A nanobody against a putative pterin-4-alpha-carbinolamine dehydratase

The surface this nanobody covers consists of one face of a helix and a neighboring strand of the target, a putative pterin-4-alpha-carbinolamine dehydratase from Gordonia. All structures and effects on binding described here are computed, and none has been tested by experiment.

Target sequence: MDTSESVTEIRWRETSDGLIATFATGSMVRGLDFVTRVVAAAEAANHHPDIDFRYPEVRLTLITHDAENAVTDKDHALAREISGIAGEMTID

Starting nanobody: DVQLVESGGGLVQPGGSLRLSCAASGDTFNILIMGWYRQAPGKQRELVATIAIGGLKIYADSVKGRFTISRDNAKNTVYLQMNSLRPEDTAVYYCNAFKLMPDGSLRVYWGQGTLVTVSS

Folding the sequences together gives this model.
Amino acid sequence: MDTSESVTEIRWRETSDGLIATFATGSMVRGLDFVTRVVAAAEAANHHPDIDFRYPEVRLTLITHDAENAVTDKDHALAREISGIAGEMTID
Amino acid sequence: DVQLVESGGGLVQPGGSLRLSCAASGDTFNILIMGWYRQAPGKQRELVATIAIGGLKIYADSVKGRFTISRDNAKNTVYLQMNSLRPEDTAVYYCNAFKLMPDGSLRVYWGQGTLVTVSS
């Protein structure tokens, strides 16, 4: 059964505000580690998410502002890298 | 606004040591994480070390055991002690800081970088 809970648990959701995902980091320590690795990936891609750091989770938003605030291939590529980081850290 | 100024870079022989400093000024309230990144010519900028306000440290595998990050919260300054330097440590070293904003977002600030060259 798909519900609004199921939709919000999908790793990346495309919305009018961009690709949005929430990562259940579970602690301040894991959240800081995750964000540090996400920033490293963003620097390598020269493309950066908006980061909301809230115990016990981190919410990321990817959008391309200079493409009229649209989701682009840059957003999708970085989203895949970030999902990989979360997988390596066993973050739901 | 936060401004970050790195210092302490220079030329050093393999096996040598350097100590980098990065001073934060301006609106330094709620800086939760400070860290060091580096970028060698033609390569991506990579993590070196971070330190959280509570003292938690994270190091890249390539520098563990050789580099030590520390923080002086009263001076809003982060340090990187680099020992047993190798030619592959040659890079521009950048300081950064993550500030928690009232709306819950994290804003990152970067310094201009300081060059470290490890060569005989």

Numbering runs sequentially along each chain rather than following an antibody scheme. Each variant is compared with the parent sequence, meaning the best design so far.

What happens with Gly54→Thr/Val108→Leu, in the binder's CDR2 and CDR3? Result: the modelled interaction gets stronger, and this variant becomes the parent sequence. Neither original residue has a steady contact. Thr54 now grazes target Val29 and Leu32, while Leu108 finds no lasting partner. Elsewhere, binder Leu32 meets target Leu32, and binder Tyr37 exchanges target Thr36 and Ala40 for Glu43. Neither substitution can be credited alone.

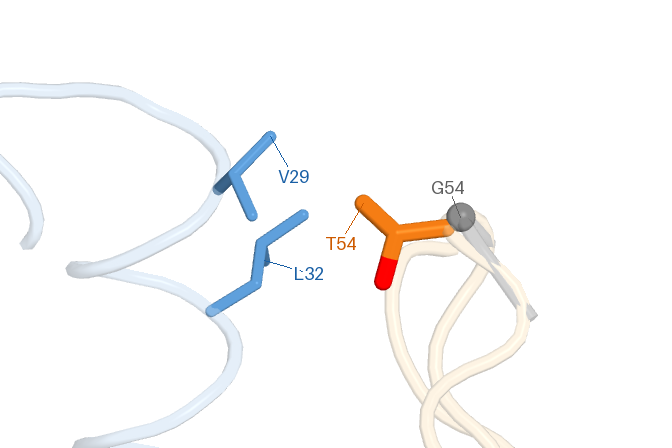
Gly54→Thr near target Val29 and Leu32, with the old binder laid onto the new pose, the old side chain gray, the new one orange and target residues blue. The close-ups each come from a single predicted structure, whose polar contacts are dashed; the text follows the consensus of the predictions, so the two can differ.

How does Leu106→Tyr fare in CDR3? Result: predicted affinity falls, so leucine stays. Leucine nestles against target Val35, Ile51 and Phe53, and its backbone hydrogen-bonds to that of Ile51. Tyrosine keeps only the packing against Ile51, suggesting that a broad, rigid ring fits this hydrophobic spot poorly.

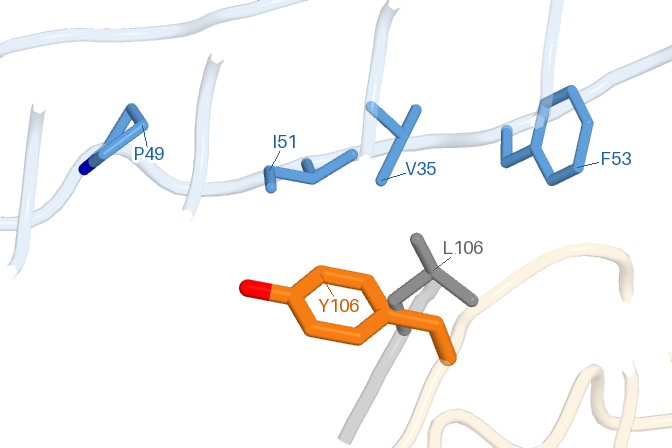
Leu106→Tyr with target Val35, Pro49, Ile51 and Phe53.

What does Asp103→Glu do in the same loop? Result: the modelled interaction is essentially unchanged, and the parent sequence stands. Aspartate only brushes target Arg54, whereas glutamate hydrogen-bonds to it through the backbone, a contact that makes no use of the longer acidic side chain.

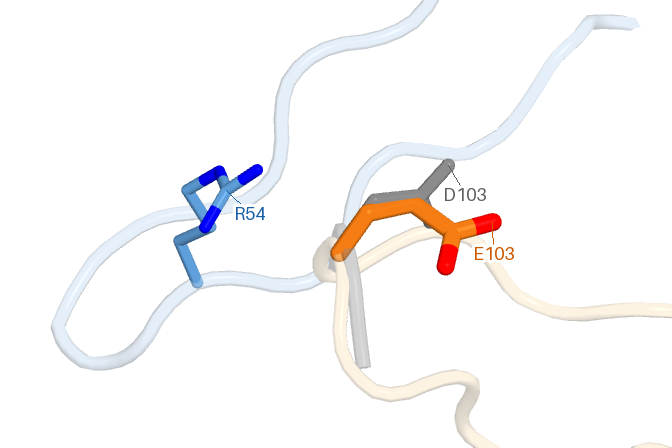
Asp103→Glu beside target Arg54.

What follows from Leu100→Asp/Leu106→Phe, both in CDR3? Result: the variant is far less likely to bind, by the model, and is dropped. Both leucines lie against target Phe53, and without them no reliable pose emerges. A charge beside a hydrophobic surface and a ring at 106 are both plausible causes.

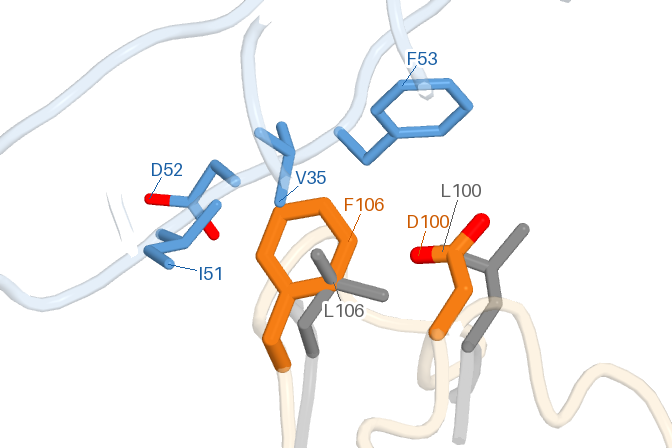
Leu100→Asp/Leu106→Phe laid onto the earlier pose, with target Val35, Ile51, Asp52 and Phe53.

And Ser105→Tyr, also in CDR3? Result: predicted affinity holds level, and serine is retained. Serine skims target Ile51 and Asp52, while tyrosine rests against both. More contact does not necessarily make a better interface.

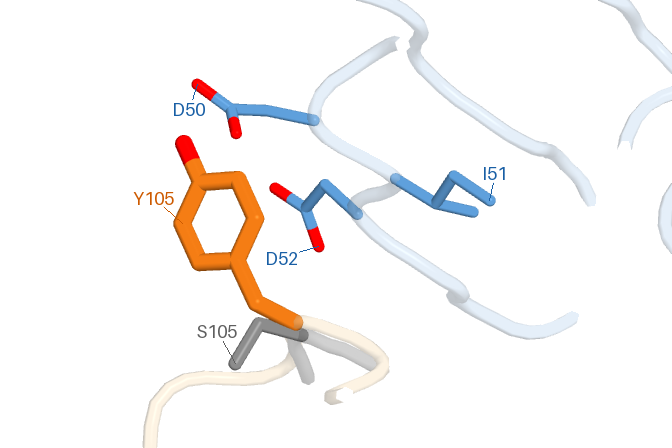
Ser105→Tyr with target Asp50, Ile51 and Asp52.

How does CDR3 respond to Phe98→Ser/Leu100→Pro? Result: the modelled interface deteriorates sharply, and the variant is discarded. Phe98 covers target Val39 and Leu100 covers target Phe53, but the variant cannot be placed with confidence. Serine removes hydrophobic bulk and proline constrains the backbone, and either might be responsible.

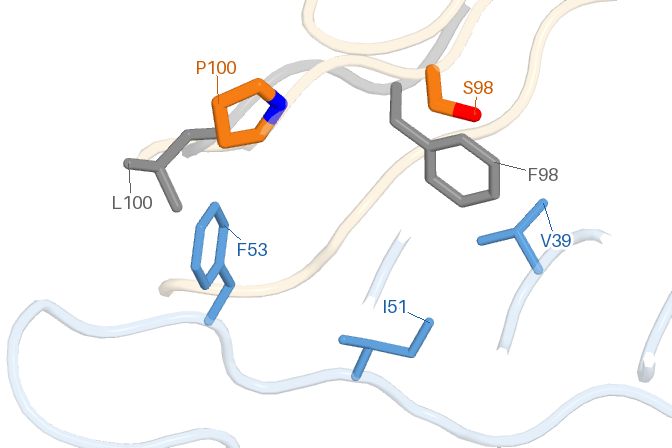
Phe98→Ser/Leu100→Pro with target Val39, Ile51 and Phe53.

What about Ser105→Asp? Result: the model sees little difference, so the parent sequence remains. Aspartate keeps the faint contact with target Ile51 and loses the one with Asp52. This position apparently tolerates a short acid as well as a ring.

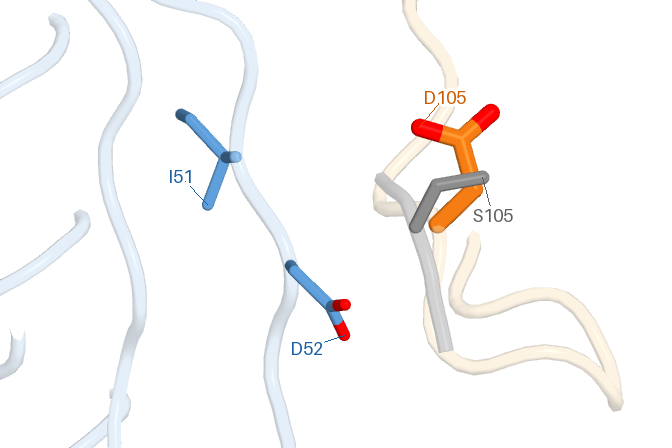
Ser105→Asp with target Ile51 and Asp52.

What is the effect of Leu100→Ile/Ser105→Glu? Result: the modelled interaction gets weaker, and neither substitution is kept. Isoleucine still contacts target Phe53, but glutamate, unlike serine, puts a negative charge near target Asp50. Since aspartate is tolerated here, any repulsion may depend on glutamate's longer reach, though isoleucine's different branching could also contribute.

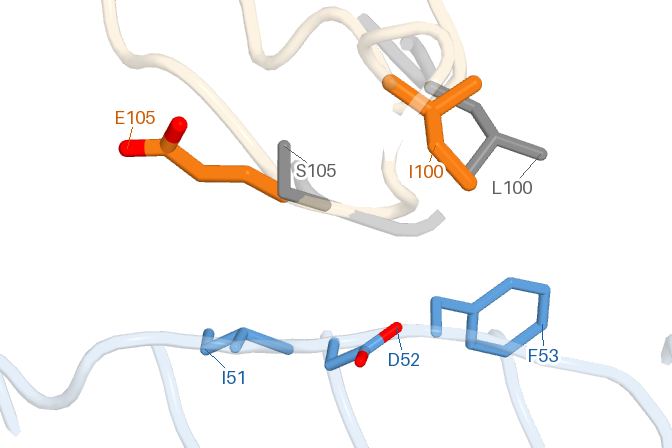
Leu100→Ile/Ser105→Glu with target Ile51, Asp52 and Phe53.

What does Ile33→Lys do in CDR1? Result: predicted affinity falls steeply, and isoleucine stays. It sits against target Val35 and Thr36 on the helix, and with lysine the model finds no convincing arrangement. A long, charged side chain is probably costly to bury on this largely nonpolar patch.

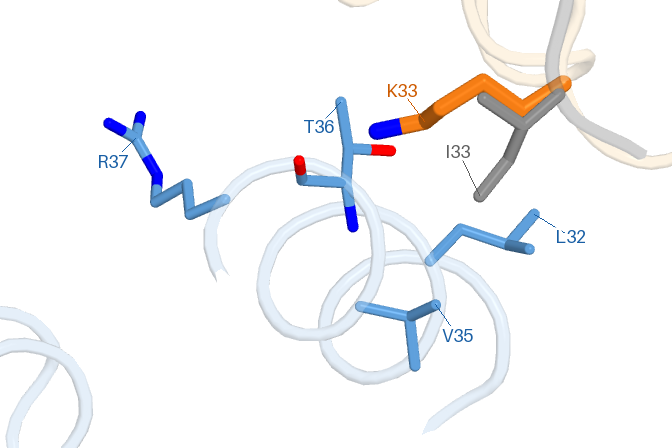
Ile33→Lys laid onto the earlier pose, with target Leu32, Val35, Thr36 and Arg37.

How does Gly104→His fare in CDR3? Result: the modelled interface improves, giving a new parent sequence. Histidine preserves glycine's backbone hydrogen bond with target Phe53, and also leans against target Arg54 and hydrogen-bonds to it. A polar ring seems well suited to arginine, which offers both a flat surface and hydrogen-bond donors.

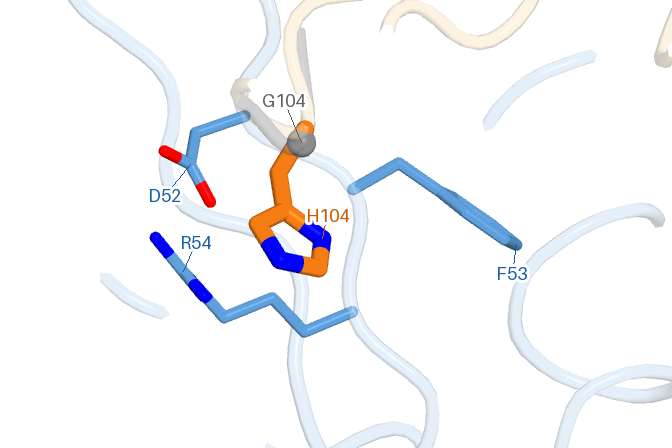
Gly104→His with target Asp52, Phe53 and Arg54.

What comes of Leu32→Asn/Phe98→Tyr, in CDR1 and CDR3? Result: predicted affinity is about the same, and the variant is not adopted. Asn32 keeps leucine's contact with target Leu32 but loses Phe53, while Tyr98 still covers target Val39. Binder Leu106 loses its backbone bond to target Ile51 and its contact with Phe53. The contacts do not explain why these losses cost so little.

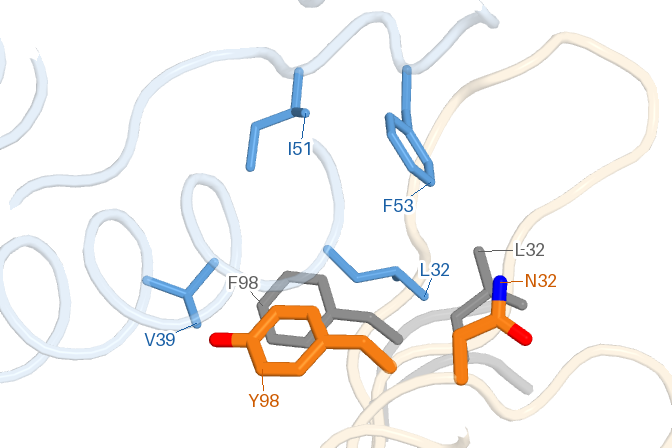
Leu32→Asn/Phe98→Tyr with target Leu32, Val39, Ile51 and Phe53.

And Leu56→Ile, in CDR2? Result: the modelled interaction holds steady, so leucine remains. The contact moves from target Asp33 to Val29, apparently an even exchange along the helix.

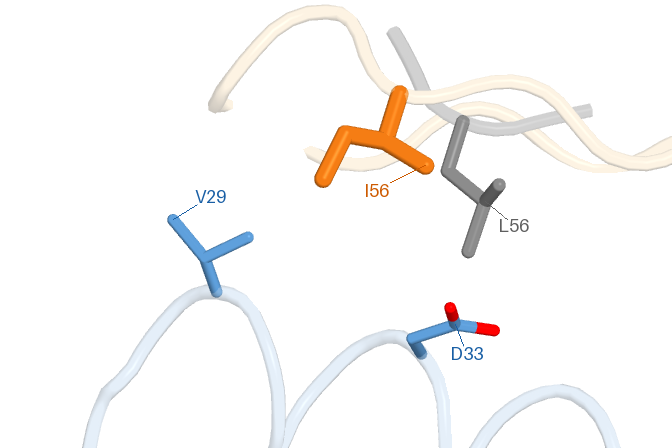
Leu56→Ile with target Val29 and Asp33.

What happens with Leu108→Glu in CDR3? Result: the variant is about as likely to bind, by the model, and is set aside. Leucine has no persistent partner, while glutamate approaches the like charge of target Glu43. Perhaps solvent screens the repulsion.

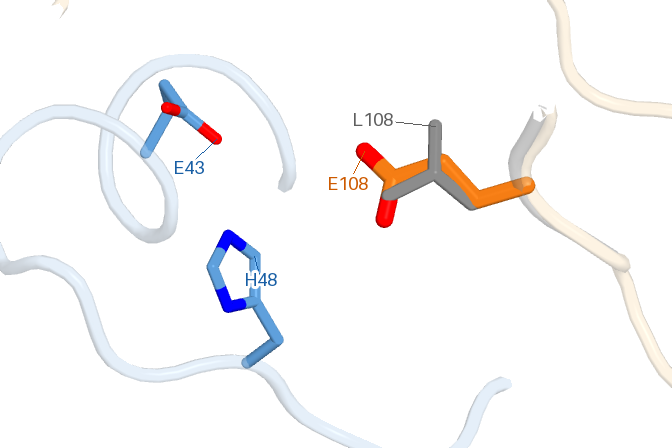
Leu108→Glu with target Glu43 and His48.

How does Leu56→Tyr compare? Result: predicted affinity hardly moves, and the parent sequence is unchanged. Tyrosine keeps leucine's contact with target Asp33, reaches Thr36 and hydrogen-bonds to Arg37. The benefit may be small because such a bond merely replaces one with water.

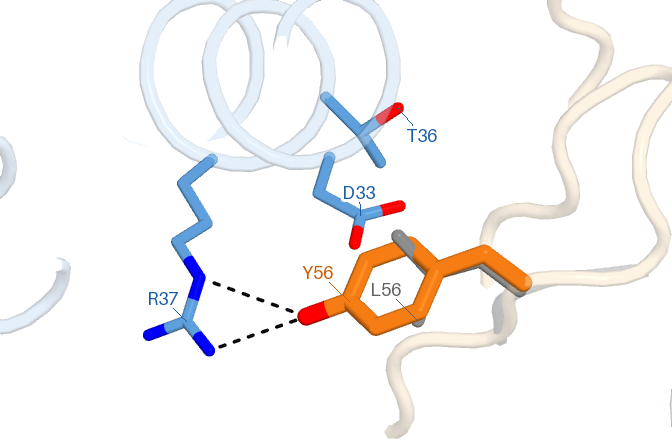
Leu56→Tyr with target Asp33, Thr36 and Arg37.

What does Thr28→Val do in CDR1? Result: the modelled interface is no better or worse, and threonine stays. Neither side chain steadily touches the target, which fits the outcome, although binder Thr54 settles against target Val29.

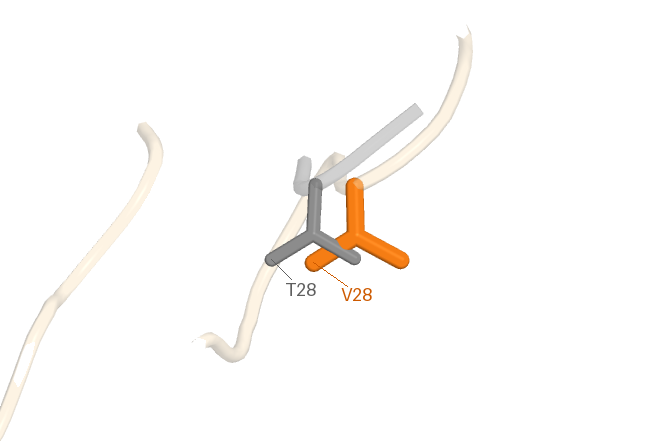
Thr28→Val, with no target residue close enough to be drawn.

What about Leu100→His? Result: the modelled interaction is comparable, and leucine is kept. Histidine likewise lies against target Phe53 and adds a hydrogen bond to its backbone, which may just offset the cost of burying a more polar group.

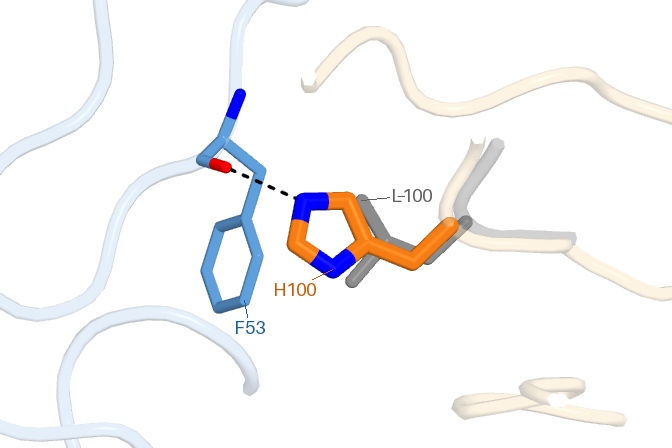
Leu100→His beside target Phe53.

What follows from Leu32→Asp/Asp103→Arg? Result: predicted affinity drops heavily, and the variant is rejected. In the parent sequence, binder Leu32 contacts target Leu32 and Phe53, and Asp103 grazes target Asp52 and Arg54. The variant has no dependable pose. Aspartate could be burying a charge, or arginine could be repelled by target Arg54, and the two effects cannot be separated.

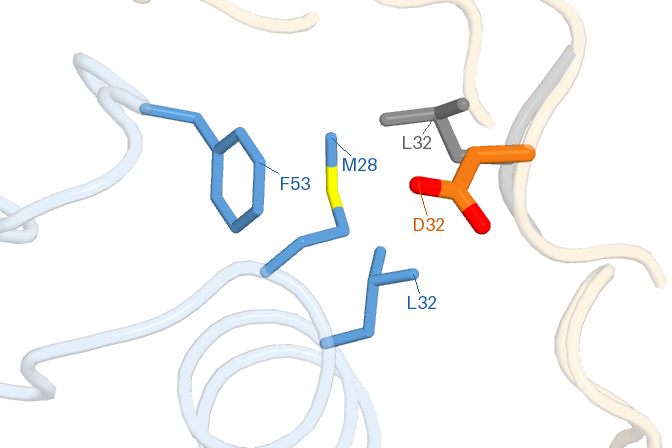
Leu32→Asp laid onto the earlier pose, with target Met28, Leu32 and Phe53.

How does His104→Met/Leu106→Trp fare? Result: the modelled interaction gets much weaker, so the parent sequence stands. Methionine retains the backbone bond to target Phe53 and the packing against Arg54, but loses the hydrogen bond to Arg54. Tryptophan still contacts target Ile51 and Phe53 and reaches Leu32, yet gives up Val35 and the backbone bond to Ile51. Binder Leu32 also loses target Phe53. Crowding at 106 would fit the other aromatic variants there, but both substitutions may contribute.

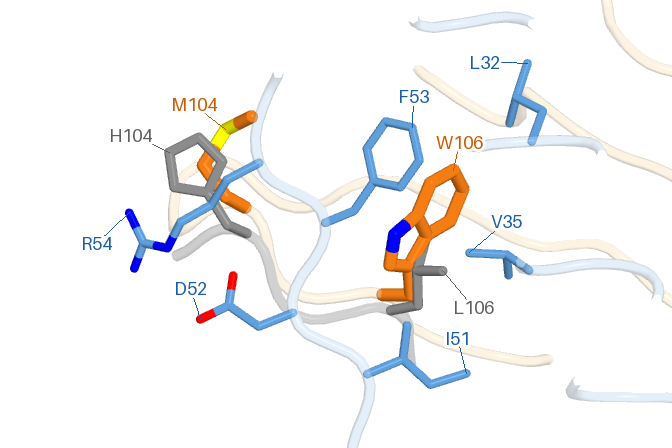
His104→Met/Leu106→Trp with target Leu32, Val35, Ile51, Asp52, Phe53 and Arg54.

What is the effect of Ile33→Val? Result: predicted affinity rises markedly, and the variant becomes the parent sequence. Isoleucine now contacts target Leu32 and Thr36, whereas valine touches only Leu32. Meanwhile, binder Gln44, Thr54 and Phe98 gain contacts with target Ala44, Val29 and Val35, respectively. A smaller side chain that is still nonpolar may let the whole binder seat more closely on the helix.

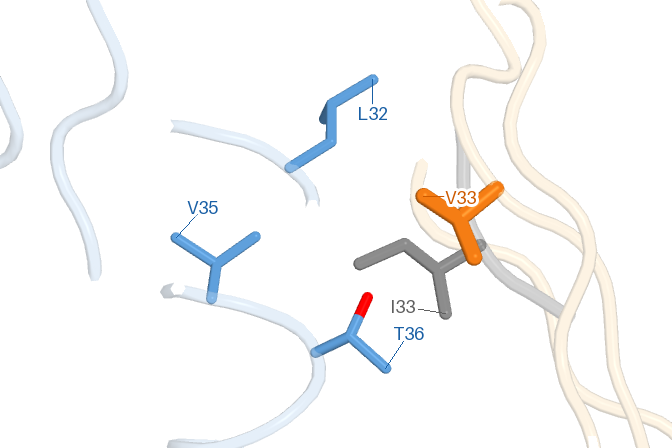
Ile33→Val with target Leu32, Val35 and Thr36.

The best design overall therefore carries Ile33→Val/Gly54→Thr/Gly104→His/Val108→Leu. Its interface is confidently modelled, and it is predicted to bind far better than the starting nanobody.

Final nanobody: DVQLVESGGGLVQPGGSLRLSCAASGDTFNILVMGWYRQAPGKQRELVATIAITGLKIYADSVKGRFTISRDNAKNTVYLQMNSLRPEDTAVYYCNAFKLMPDHSLRLYWGQGTLVTVSS

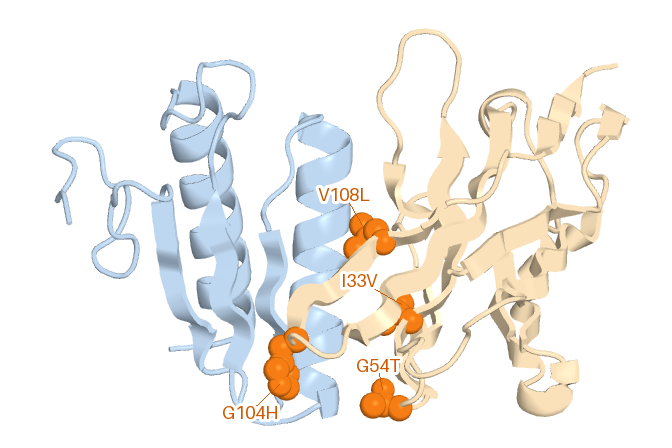
The final complex, with the target pale blue, the binder pale orange and side chains that differ from the start as orange spheres.

What does this target want from a binder? The predictions favor closely fitted nonpolar side chains over the target's Leu32, Val35, Val39, Ile51 and Phe53. On the binder, that means a small valine at 33, leucine at 106, an aromatic ring at 98, and leucines at 32 and 100, where asparagine (tested with Tyr98) and histidine, respectively, are tolerated. Along the target strand, they favor backbone hydrogen bonds from binder 104 and 106, with histidine at 104 engaging target Arg54. Binder Thr54 covers target Met28 and Val29, while framework Arg45, never varied, forms a salt bridge with target Glu43.

Binder positions 28, 56, 105 and 108 look more permissive. The predictions argue against lysine at 33 and aromatic bulk at 106. Less firmly, because these substitutions come only in pairs, they also discourage aspartate at 32 or 100, serine at 98, proline at 100, arginine at 103, methionine at 104 and glutamate at 105.